# Fitting an antibody to an acidic, partly hydrophobic site

How can one binder cover hydrophobic side chains while satisfying the carboxylates beside them? That is the problem posed by this PepSY domain-containing protein from a Chloroflexota bacterium, where a helix and nearby loops mix both kinds of chemistry.

Target: MLTVDEARNVAEVFLQDKYYNSKIHFLNNRLITRNNAQIYELHGAMNMRSHGVFDRFIIDKAANKYLFRIEIDAKEGYVVNYELT

Starting antibody Fv: VH: EVQLVESGAEVKKPGSSVKVSCKASGGLSKSYIITWVRQAPGQGLEWVGGFILLFGRPNYAQKFQGRVTITADESTSTAYMELTSLTSEDTAVYYCARVKVYNIRALDPWGQGTLVTVSS VL: DIQLTQSPSSLSASVGDRVTITCQASQDISSYLNWYQQKPGKAPNLLIYDASSLHTGVPSRFRGSGSGTDFTFTISSLQPEDIATYYCQQGSNYRFTFGQGTRLEIK

The predicted pose of the binder on its target:
Amino acid sequence: MLTVDEARNVAEVFLQDKYYNSKIHFLNNRLITRNNAQIYELHGAMNMRSHGVFDRFIIDKAANKYLFRIEIDAKEGYVVNYELT
Amino acid sequence: EVQLVESGAEVKKPGSSVKVSCKASGGLSKSYIITWVRQAPGQGLEWVGGFILLFGRPNYAQKFQGRVTITADESTSTAYMELTSLTSEDTAVYYCARVKVYNIRALDPWGQGTLVTVSS
Amino acid sequence: DIQLTQSPSSLSASVGDRVTITCQASQDISSYLNWYQQKPGKAPNLLIYDASSLHTGVPSRFRGSGSGTDFTFTISSLQPEDIATYYCQQGSNYRFTFGQGTRLEIK
């Protein structure tokens, strides 16, 4: 079974693979049971920076912030589901 | 597109060691597992072990525990499998393959295979 | 470790036949089973992942089904290019195992 730190590491690389140059910050977690499986439910914030053509105005500095919820199978380390808001 | 390119064929004597390399042309990141599968002539596929880059640790099949060392170097995008105390039963093609750590563990892509021949 | 047992070990069939191969896991692996095709002298190729999902570029005549311990791989209408050995595989707990393989020949 994964530790919560290992589950956070899996979630981080998954989000970084999907959202290039993202910065991931974890806020809280819990271990839940669903369909006889243990799942880490992880919550956090994700920042995406854009390298736009208007660098001198620092367009999109921290402008693309998202809250995430991601579910990691605690035994296998698979991403089961995720949401951004 | 990622390709896995393995080192060339090897001819070894019993009792010696072999080290096979596997280079990922599109890069190798912590999101990957590099795993090793061998196939003796006319036989099926046999898992040897793998390296979980995210956790920085190997995982070995019980049969090879104590004889195999698997490492990966993210900076050179290369994984290595070293097998010691070789016998003729270790004659096989050794494949590396890639797996995403957060996906169902399907092996894709595979390297081209490295023939290791152990004979006296 | 989880053992995978394929049936049959070999079979012969005619072009156009429906071919069925089974894989049984020694314990429940949910849907986490994959299928590969291997032609002589070549590395295996992924056909089906997660029991039933077709890998990109794989013809629709290939199909997988099952969950738990019992899995089935089917070729709906055998083609000459389907001559190969087929393997099931699982990766629970980062430990990989393969079925012993099924050699498919054209009769």
């Amino acid at each position: 079974m994964l530790t919560v730190d290992e589950a956070r590491n899996v979630a981080e690389v998954f989000l970084q693979d999907k959202y290039y140059n993202s910065k991931i910050h974890f806020l809280n977690n819990r271990l839940i049971t669903r369909n006889n499986a243990q799942i880490y439910e992880l919550h956090g914030a994700m920042n995406m920076r854009s390298h736009g053509v208007f660098d001198r105005f620092i367009i999109d500095k921290a402008a693309n912030k998202y809250l995430f919820r991601i579910e990691i199978d605690a035994k296998e380390g698979y991403v089961v589901n995720y949401e951004l808001t | 597109e990622v390709q896995l390119v393995e080192s060339g064929a090897e001819v070894k004597k019993p009792g010696s060691s072999v080290k096979v390399s596997c280079k990922a042309s599109g890069g190798l990141s912590k999101s990957y597992i590099i795993t090793w599968v061998r196939q003796a002539p006319g036989q099926g596929l046999e898992w040897v072990g793998g390296f979980i880059l995210l956790f920085g640790r190997p995982n070995y099949a019980q049969k090879f525990q104590g004889r195999v060392t698997i490492t990966a170097d993210e900076s050179t995008s290369t994984a290595y499998m070293e097998l010691t105390s070789l016998t003729s039963e270790d004659t096989a093609v050794y494949y590396c393959a890639r797996v995403k750590v957060y996906n169902i563990r399907a092996l894709d892509p595979w390297g081209q295979g490295t023939l290791v021949t152990v004979s006296s | 470790d989880i053992q995978l047992t394929q049936s049959p070990s070999s079979l012969s069939a005619s072009v156009g036949d429906r071919v069925t191969i089974t894989c049984q896991a020694s314990q429940d692996i949910s849907s986490y089973l994959n299928w590969y095709q291997q032609k002589p002298g070549k590395a295996p190729n992924l056909l089906i992942y997660d029991a039933s999902s077709l890998h990109t570029g794989v013809p629709s005549r290939f199909r997988g089904s099952g969950s738990g311990t019992d899995f089935t791989f089917t070729i709906s209408s055998l083609q000459p290019e389907d001559i190969a050995t087929y393997y099931c595989q699982q990766g629970s707990n980062y430990r990989f195992t393969f079925g012993q393989g099924t050699r498919l020949e054209i009769k």

All structures and binding outcomes here are computed, not measured. Binder residues are marked heavy or light and numbered sequentially along each chain; unmarked residues are the target's. Each mutant is built on, and compared with, the incumbent, the best design so far.

## Heavy F55H and I104L

Q: Heavy F55 packs against the target's E6, and heavy I104 against its Y78. Assume heavy F55H and I104L are introduced. Is binding predicted to drop?

A: Yes, it is predicted to drop sharply. No reliable pose emerges. A more polar ring or a differently branched side chain may spoil the packing.

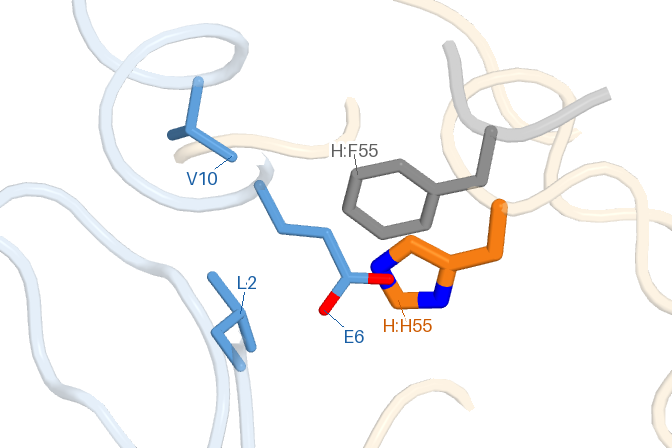
Heavy F55H near L2, E6 and V10, with the old side chain gray, the new one orange and target residues blue. Throughout, dashed lines are the polar contacts of just the one model drawn; the description keeps to bonds found in a majority of the models.

## Heavy L54E, F55S and Y102R

Q: Heavy L54 lies against N9, V10 and V13, and heavy F55 against E6. Heavy Y102 contacts V13, F14, D17 and V79, hydrogen-bonding to D17 and, backbone to backbone, to V79. Would heavy L54E, F55S and Y102R be an upgrade?

A: No, a large predicted downgrade, with no trustworthy pose. Three polar or charged replacements probably leave the helix's hydrophobic face poorly covered.

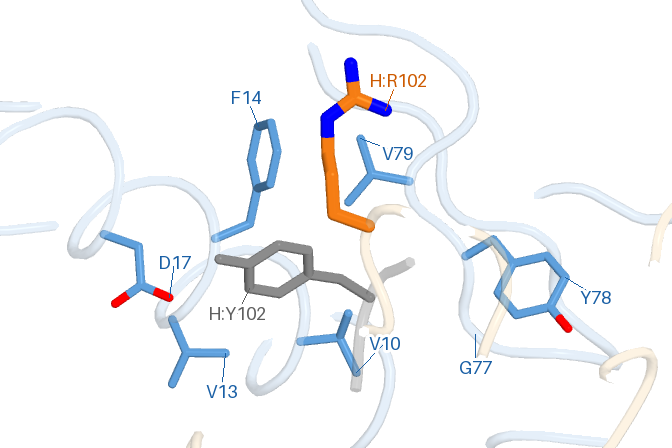
Heavy Y102R overlaid on the earlier pose, near V13, F14 and D17.

## Heavy F55N and light S92K

Q: Heavy F55 rests on E6, and light S92 hydrogen-bonds to E76. Should a mutant with heavy F55N and light S92K bind worse than the incumbent?

A: Yes, it is expected to bind far worse, and its placement is uncertain. Lysine might seem suited to E76, but any benefit apparently fails to offset losing the ring and the serine.

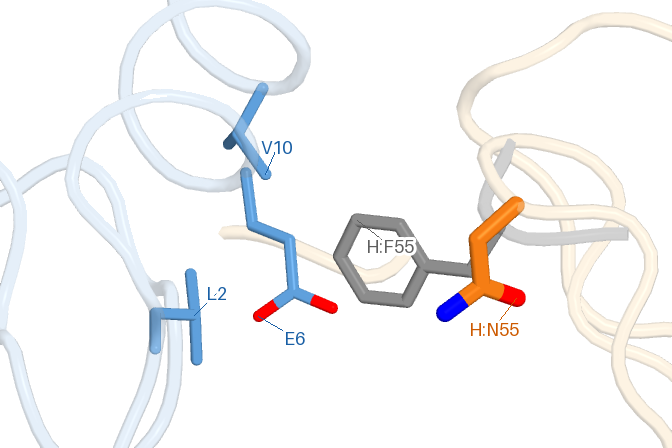
Heavy F55N overlaid on the earlier pose, near L2, E6 and V10.

## Heavy N103S, light Y32R and N93F

Q: Heavy N103 grazes Y78, light Y32 packs against it, and the backbone of light N93 hydrogen-bonds to E76. Assume heavy N103S with light Y32R and N93F. Is binding predicted to drop?

A: No, it is predicted to rise, and this becomes the incumbent. Light R32 both packs against and hydrogen-bonds to Y78. Light F93 keeps the backbone bond and adds packing on K75, while heavy S103 still only grazes Y78. Heavy R105 trades its Y78 packing for a salt bridge with E76. Positive charge and extra packing plausibly suit this loop, though no replacement can claim sole credit.

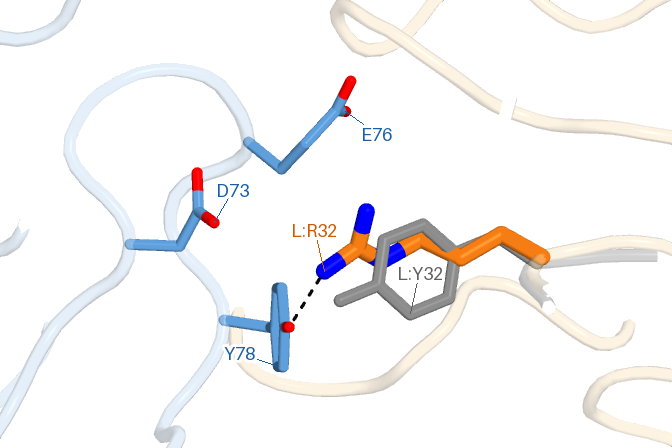
Light Y32R near D73, E76 and Y78.

## Heavy L54F and Y102I

Q: Heavy L54 covers N9, V10 and V13; heavy Y102 packs along the helix and bonds to D17 and V79. Suppose we swap in heavy L54F and Y102I. Is that an upgrade?

A: No, a severe predicted downgrade, without a dependable pose. Isoleucine has no hydroxyl to offer D17, and phenylalanine may crowd the helix.

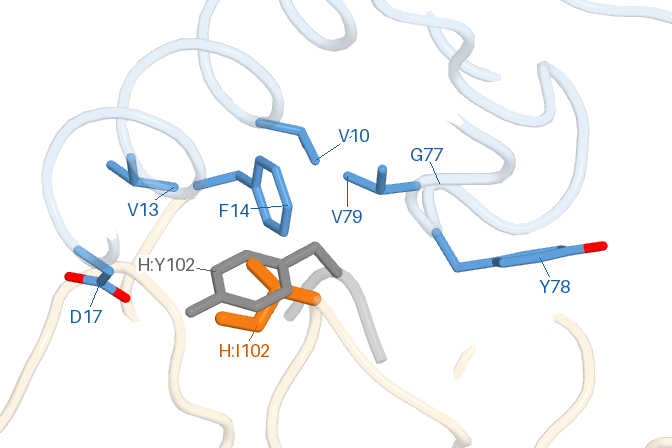
Heavy Y102I overlaid on the earlier pose, near V13, F14 and D17.

## Heavy F55Y, Y102M and light G91H

Q: Heavy F55 now touches E6 and V10, heavy Y102 bonds to D17 and V79, and light G91 brushes E76. Should heavy F55Y and Y102M with light G91H bind worse?

A: Yes, far worse by prediction, and no pose is convincing. Methionine lacks tyrosine's ring and hydroxyl, while the other replacements add bulk that may not fit.

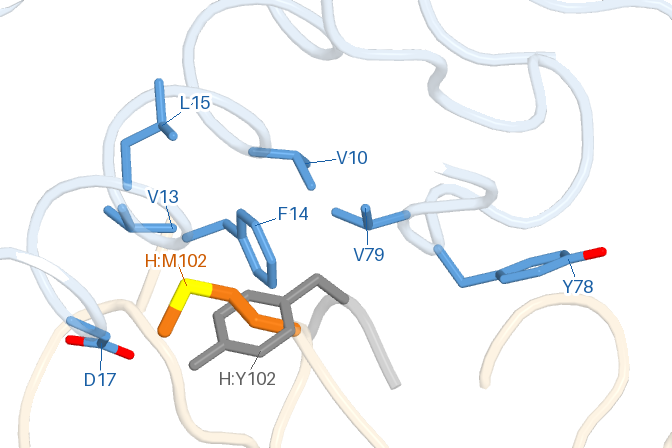
Heavy Y102M overlaid on the earlier pose, near V13, F14 and D17.

## Heavy Y32D and P58A

Q: Neither heavy Y32 nor heavy P58 touches the target consistently. Assume heavy Y32D and P58A are introduced. Is binding predicted to drop?

A: No, it is predicted to improve, and both are carried forward. Neither new residue makes a steady contact, so the contacts leave this gain unexplained.

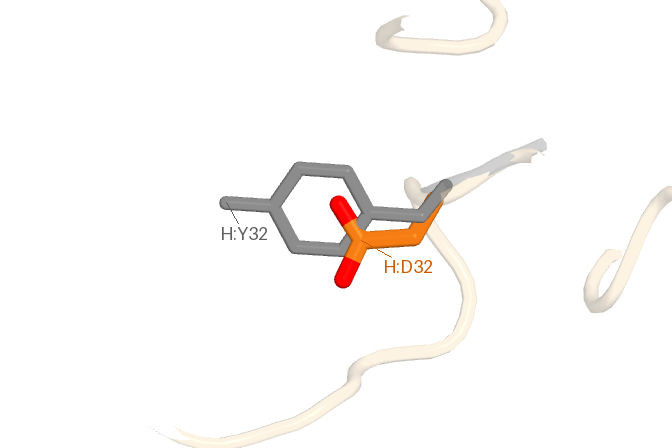
Heavy Y32D, with no target residue close enough to draw.

## Heavy V99A, light Q27T and S31N

Q: Heavy V99, light Q27 and light S31 all lack steady target contacts. Would heavy V99A with light Q27T and S31N be an upgrade?

A: No, the prediction is more of a wash, so the incumbent stays. The new residues also lack steady contacts, and light F93 loses its K75 packing at no evident cost.

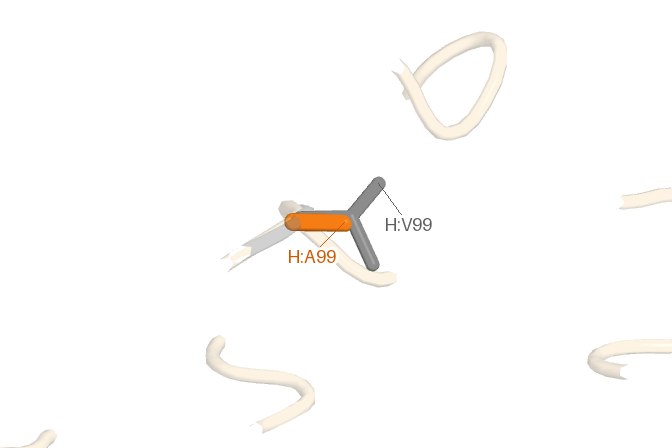
Heavy V99A, with no target residue close enough to draw.

## Heavy V99A and light Y94R

Q: Heavy V99 makes no steady contact, and light Y94 only skims E76 and G77. Should heavy V99A with light Y94R bind worse?

A: No, it is expected to bind better, and becomes the incumbent. Neither new residue touches the target steadily. Heavy F55 regains V10 packing, light F93 shifts from K75 to L2, and light R32 loses a salt bridge with E76. Heavy V99A was also in the previous, neutral mutant, which hints at light R94, perhaps through longer-range attraction to the acidic site, without isolating it.

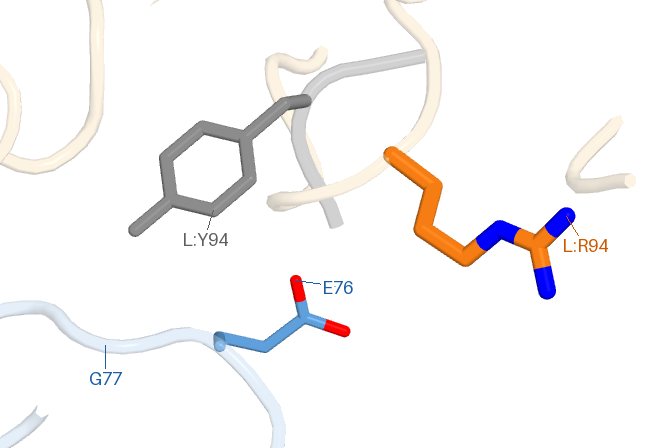
Light Y94R near E76 and G77.

## Heavy Y102Q and I104A

Q: Heavy Y102 packs on V13, F14 and D17 and bonds to D17 and V79; heavy I104 leans on Y78. Assume heavy Y102Q and I104A. Is binding predicted to drop?

A: Yes, steeply in the model. Heavy Q102 keeps only F14, and heavy A104 loses Y78. Heavy S31 and K100 lose their hydrogen bond and salt bridge to D17, and light R32 its bond to Y78. Despite some new packing elsewhere, the smaller side chains seem to unsettle their neighbours.

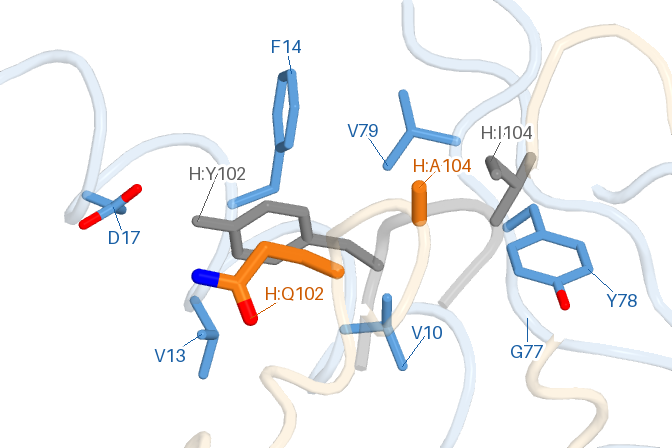
Heavy Y102Q and I104A near F14, D17 and Y78.

## Heavy F55M, Y102H and light R32Q

Q: Heavy F55 covers E6 and V10, heavy Y102 bonds to D17 and V79, and light R32 holds Y78. Suppose we swap in heavy F55M and Y102H with light R32Q. Is that an upgrade?

A: No, a large predicted downgrade. Heavy H102 keeps both hydrogen bonds and light Q32 still holds Y78. However, heavy H102 stops packing on D17, heavy M55 misses V10, and heavy R57 loses its salt bridge with E6. Hydrogen bonds apparently cannot make up for the lost packing and charge.

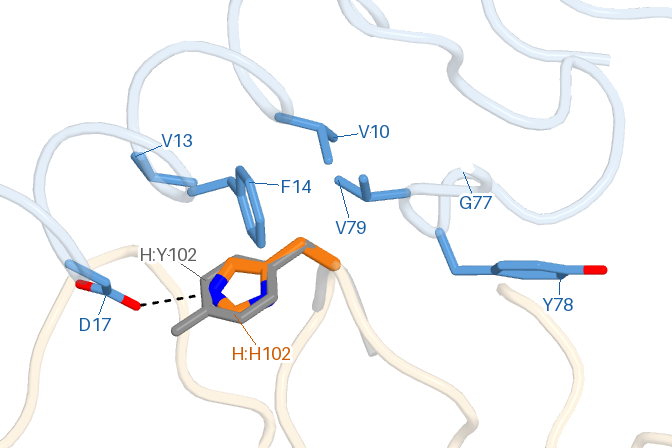
Heavy Y102H near V13, F14, D17 and V79.

## Heavy F55K and light R32Y

Q: Heavy F55 sits on E6 and V10, and light R32 packs and hydrogen-bonds with Y78. Should heavy F55K with light R32Y bind worse?

A: Yes, predicted binding is far worse. Heavy K55 forms a salt bridge with E6, but heavy R57 loses its own, and V10 packing disappears. Light Y32 lacks the Y78 bond, and light F93 stops packing on L2 and E76. Even with heavy R105 bridging to E76, charge pairs seem a poor trade for these contacts.

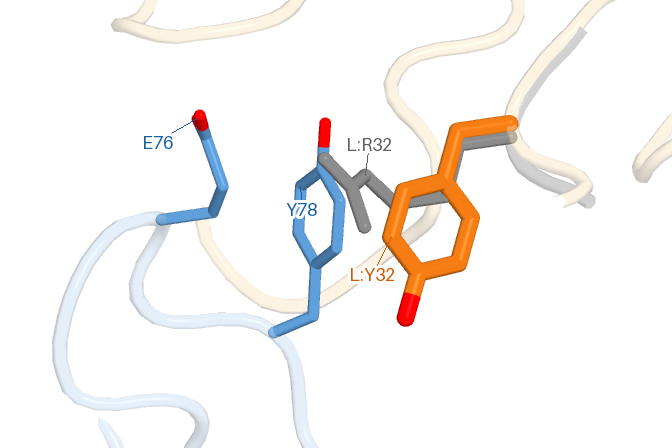
Light R32Y near E76 and Y78.

## Heavy R105F and light S92G

Q: Heavy R105 hydrogen-bonds to the E76 backbone, and light S92 now just brushes E76. Assume heavy R105F and light S92G. Is binding predicted to drop?

A: Yes, a large drop is predicted. Heavy F105 packs on E76 and Y78 but cannot donate arginine's hydrogen bond, and light R32 loses its bond to Y78. Light G92 remains peripheral. This loop probably needs polar partners as well as cover.

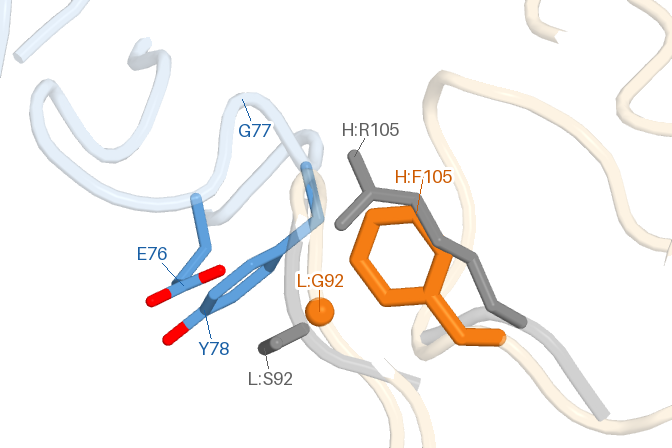
Heavy R105F and light S92G near E76, G77 and Y78.

## Light R32F and F93N

Q: Light R32 bonds to Y78; light F93 packs on L2 and E76 and bonds to E76 through its backbone. Would light R32F and F93N be an upgrade?

A: No, a predicted downgrade. Light F32 only packs on Y78, light N93 keeps just the backbone bond, and heavy F55 leaves V10. Light S92 and R94 gain hydrogen bonds to E76, which apparently do not repay these losses.

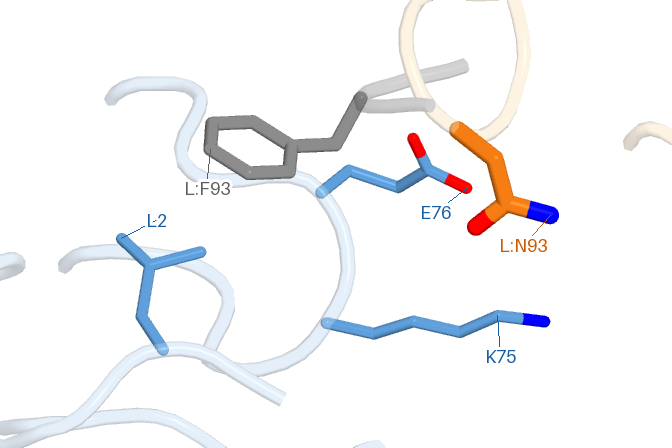
Light F93N near L2, K75 and E76.

## Heavy Y102L and R105Y

Q: Heavy Y102 bonds to D17 and V79, and heavy R105 to the E76 backbone. Should heavy Y102L with R105Y bind worse?

A: Yes, it is modelled as far worse. Heavy L102 preserves the helix packing but neither hydrogen bond, and heavy Y105 only packs on Y78. Light Q90 and G91 gain bonds to Y78, while heavy S31 and K100 release D17. Stripping that carboxylate of its partners is a likely cost.

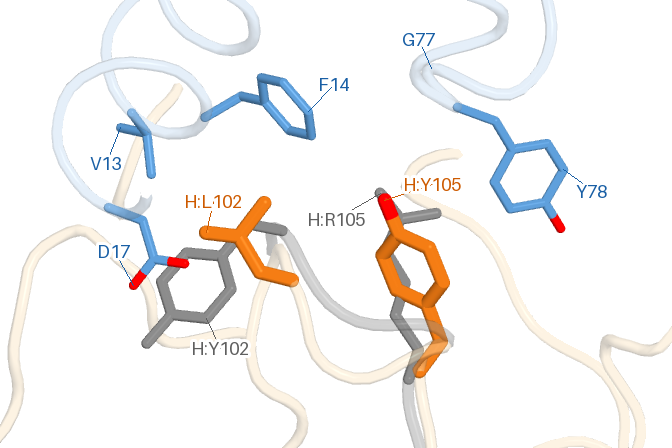
Heavy Y102L and R105Y near V13, D17 and Y78, with the old binder overlaid on the new pose.

## Heavy L54Y and R105L

Q: Heavy L54 fits against N9, V10 and V13, and heavy R105 bonds to the E76 backbone. Assume heavy L54Y and R105L. Is binding predicted to drop?

A: Yes, heavily, and no credible pose is predicted. Tyrosine may be too bulky against the helix, and leucine offers neither arginine's charge nor its hydrogen bond.

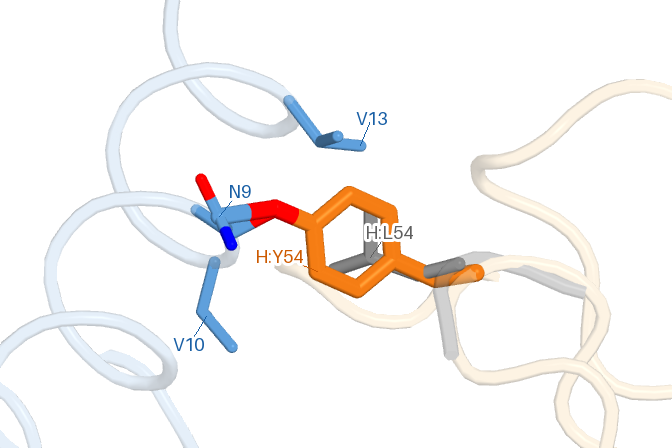
Heavy L54Y near N9, V10 and V13.

## The resulting design

The best design carries heavy Y32D, P58A, V99A and N103S with light Y32R, N93F and Y94R. It is predicted to bind far better than the start, with a confidently modelled interface.

Final sequence: VH: EVQLVESGAEVKKPGSSVKVSCKASGGLSKSDIITWVRQAPGQGLEWVGGFILLFGRANYAQKFQGRVTITADESTSTAYMELTSLTSEDTAVYYCARAKVYSIRALDPWGQGTLVTVSS VL: DIQLTQSPSSLSASVGDRVTITCQASQDISSRLNWYQQKPGKAPNLLIYDASSLHTGVPSRFRGSGSGTDFTFTISSLQPEDIATYYCQQGSFRRFTFGQGTRLEIK

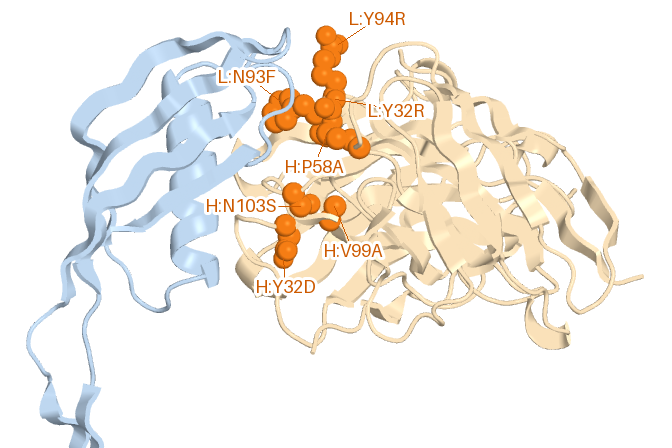
The final complex, target pale blue and binder pale orange, with side chains that differ from the start as orange spheres.

## What this target wants

No replacement was tested alone, so these preferences are inferences. Along the helix, the predictions favor leucine at heavy 54 and phenylalanine at heavy 55 to cover V10 and its neighbours, with heavy R57 pairing with E6. They favor tyrosine at heavy 102, which packs on V13 and F14 and bonds to D17 and V79, while heavy S31 and K100 also engage D17.

At the loops, they favor heavy I104 against Y78, heavy R105 bonding to the E76 backbone, light R32 packing and bonding with Y78, and light F93 covering L2 and E76.

They disfavor aromatic bulk at heavy 54, trading the heavy 55 ring for polarity or charge, and giving up the hydrogen bonds of heavy 102, heavy 105 or light 32 for packing alone. Every mutant altering heavy 54, 55, 102, 104 or 105 is predicted to bind far worse, so the predictions favor preserving that core and varying the residues around it.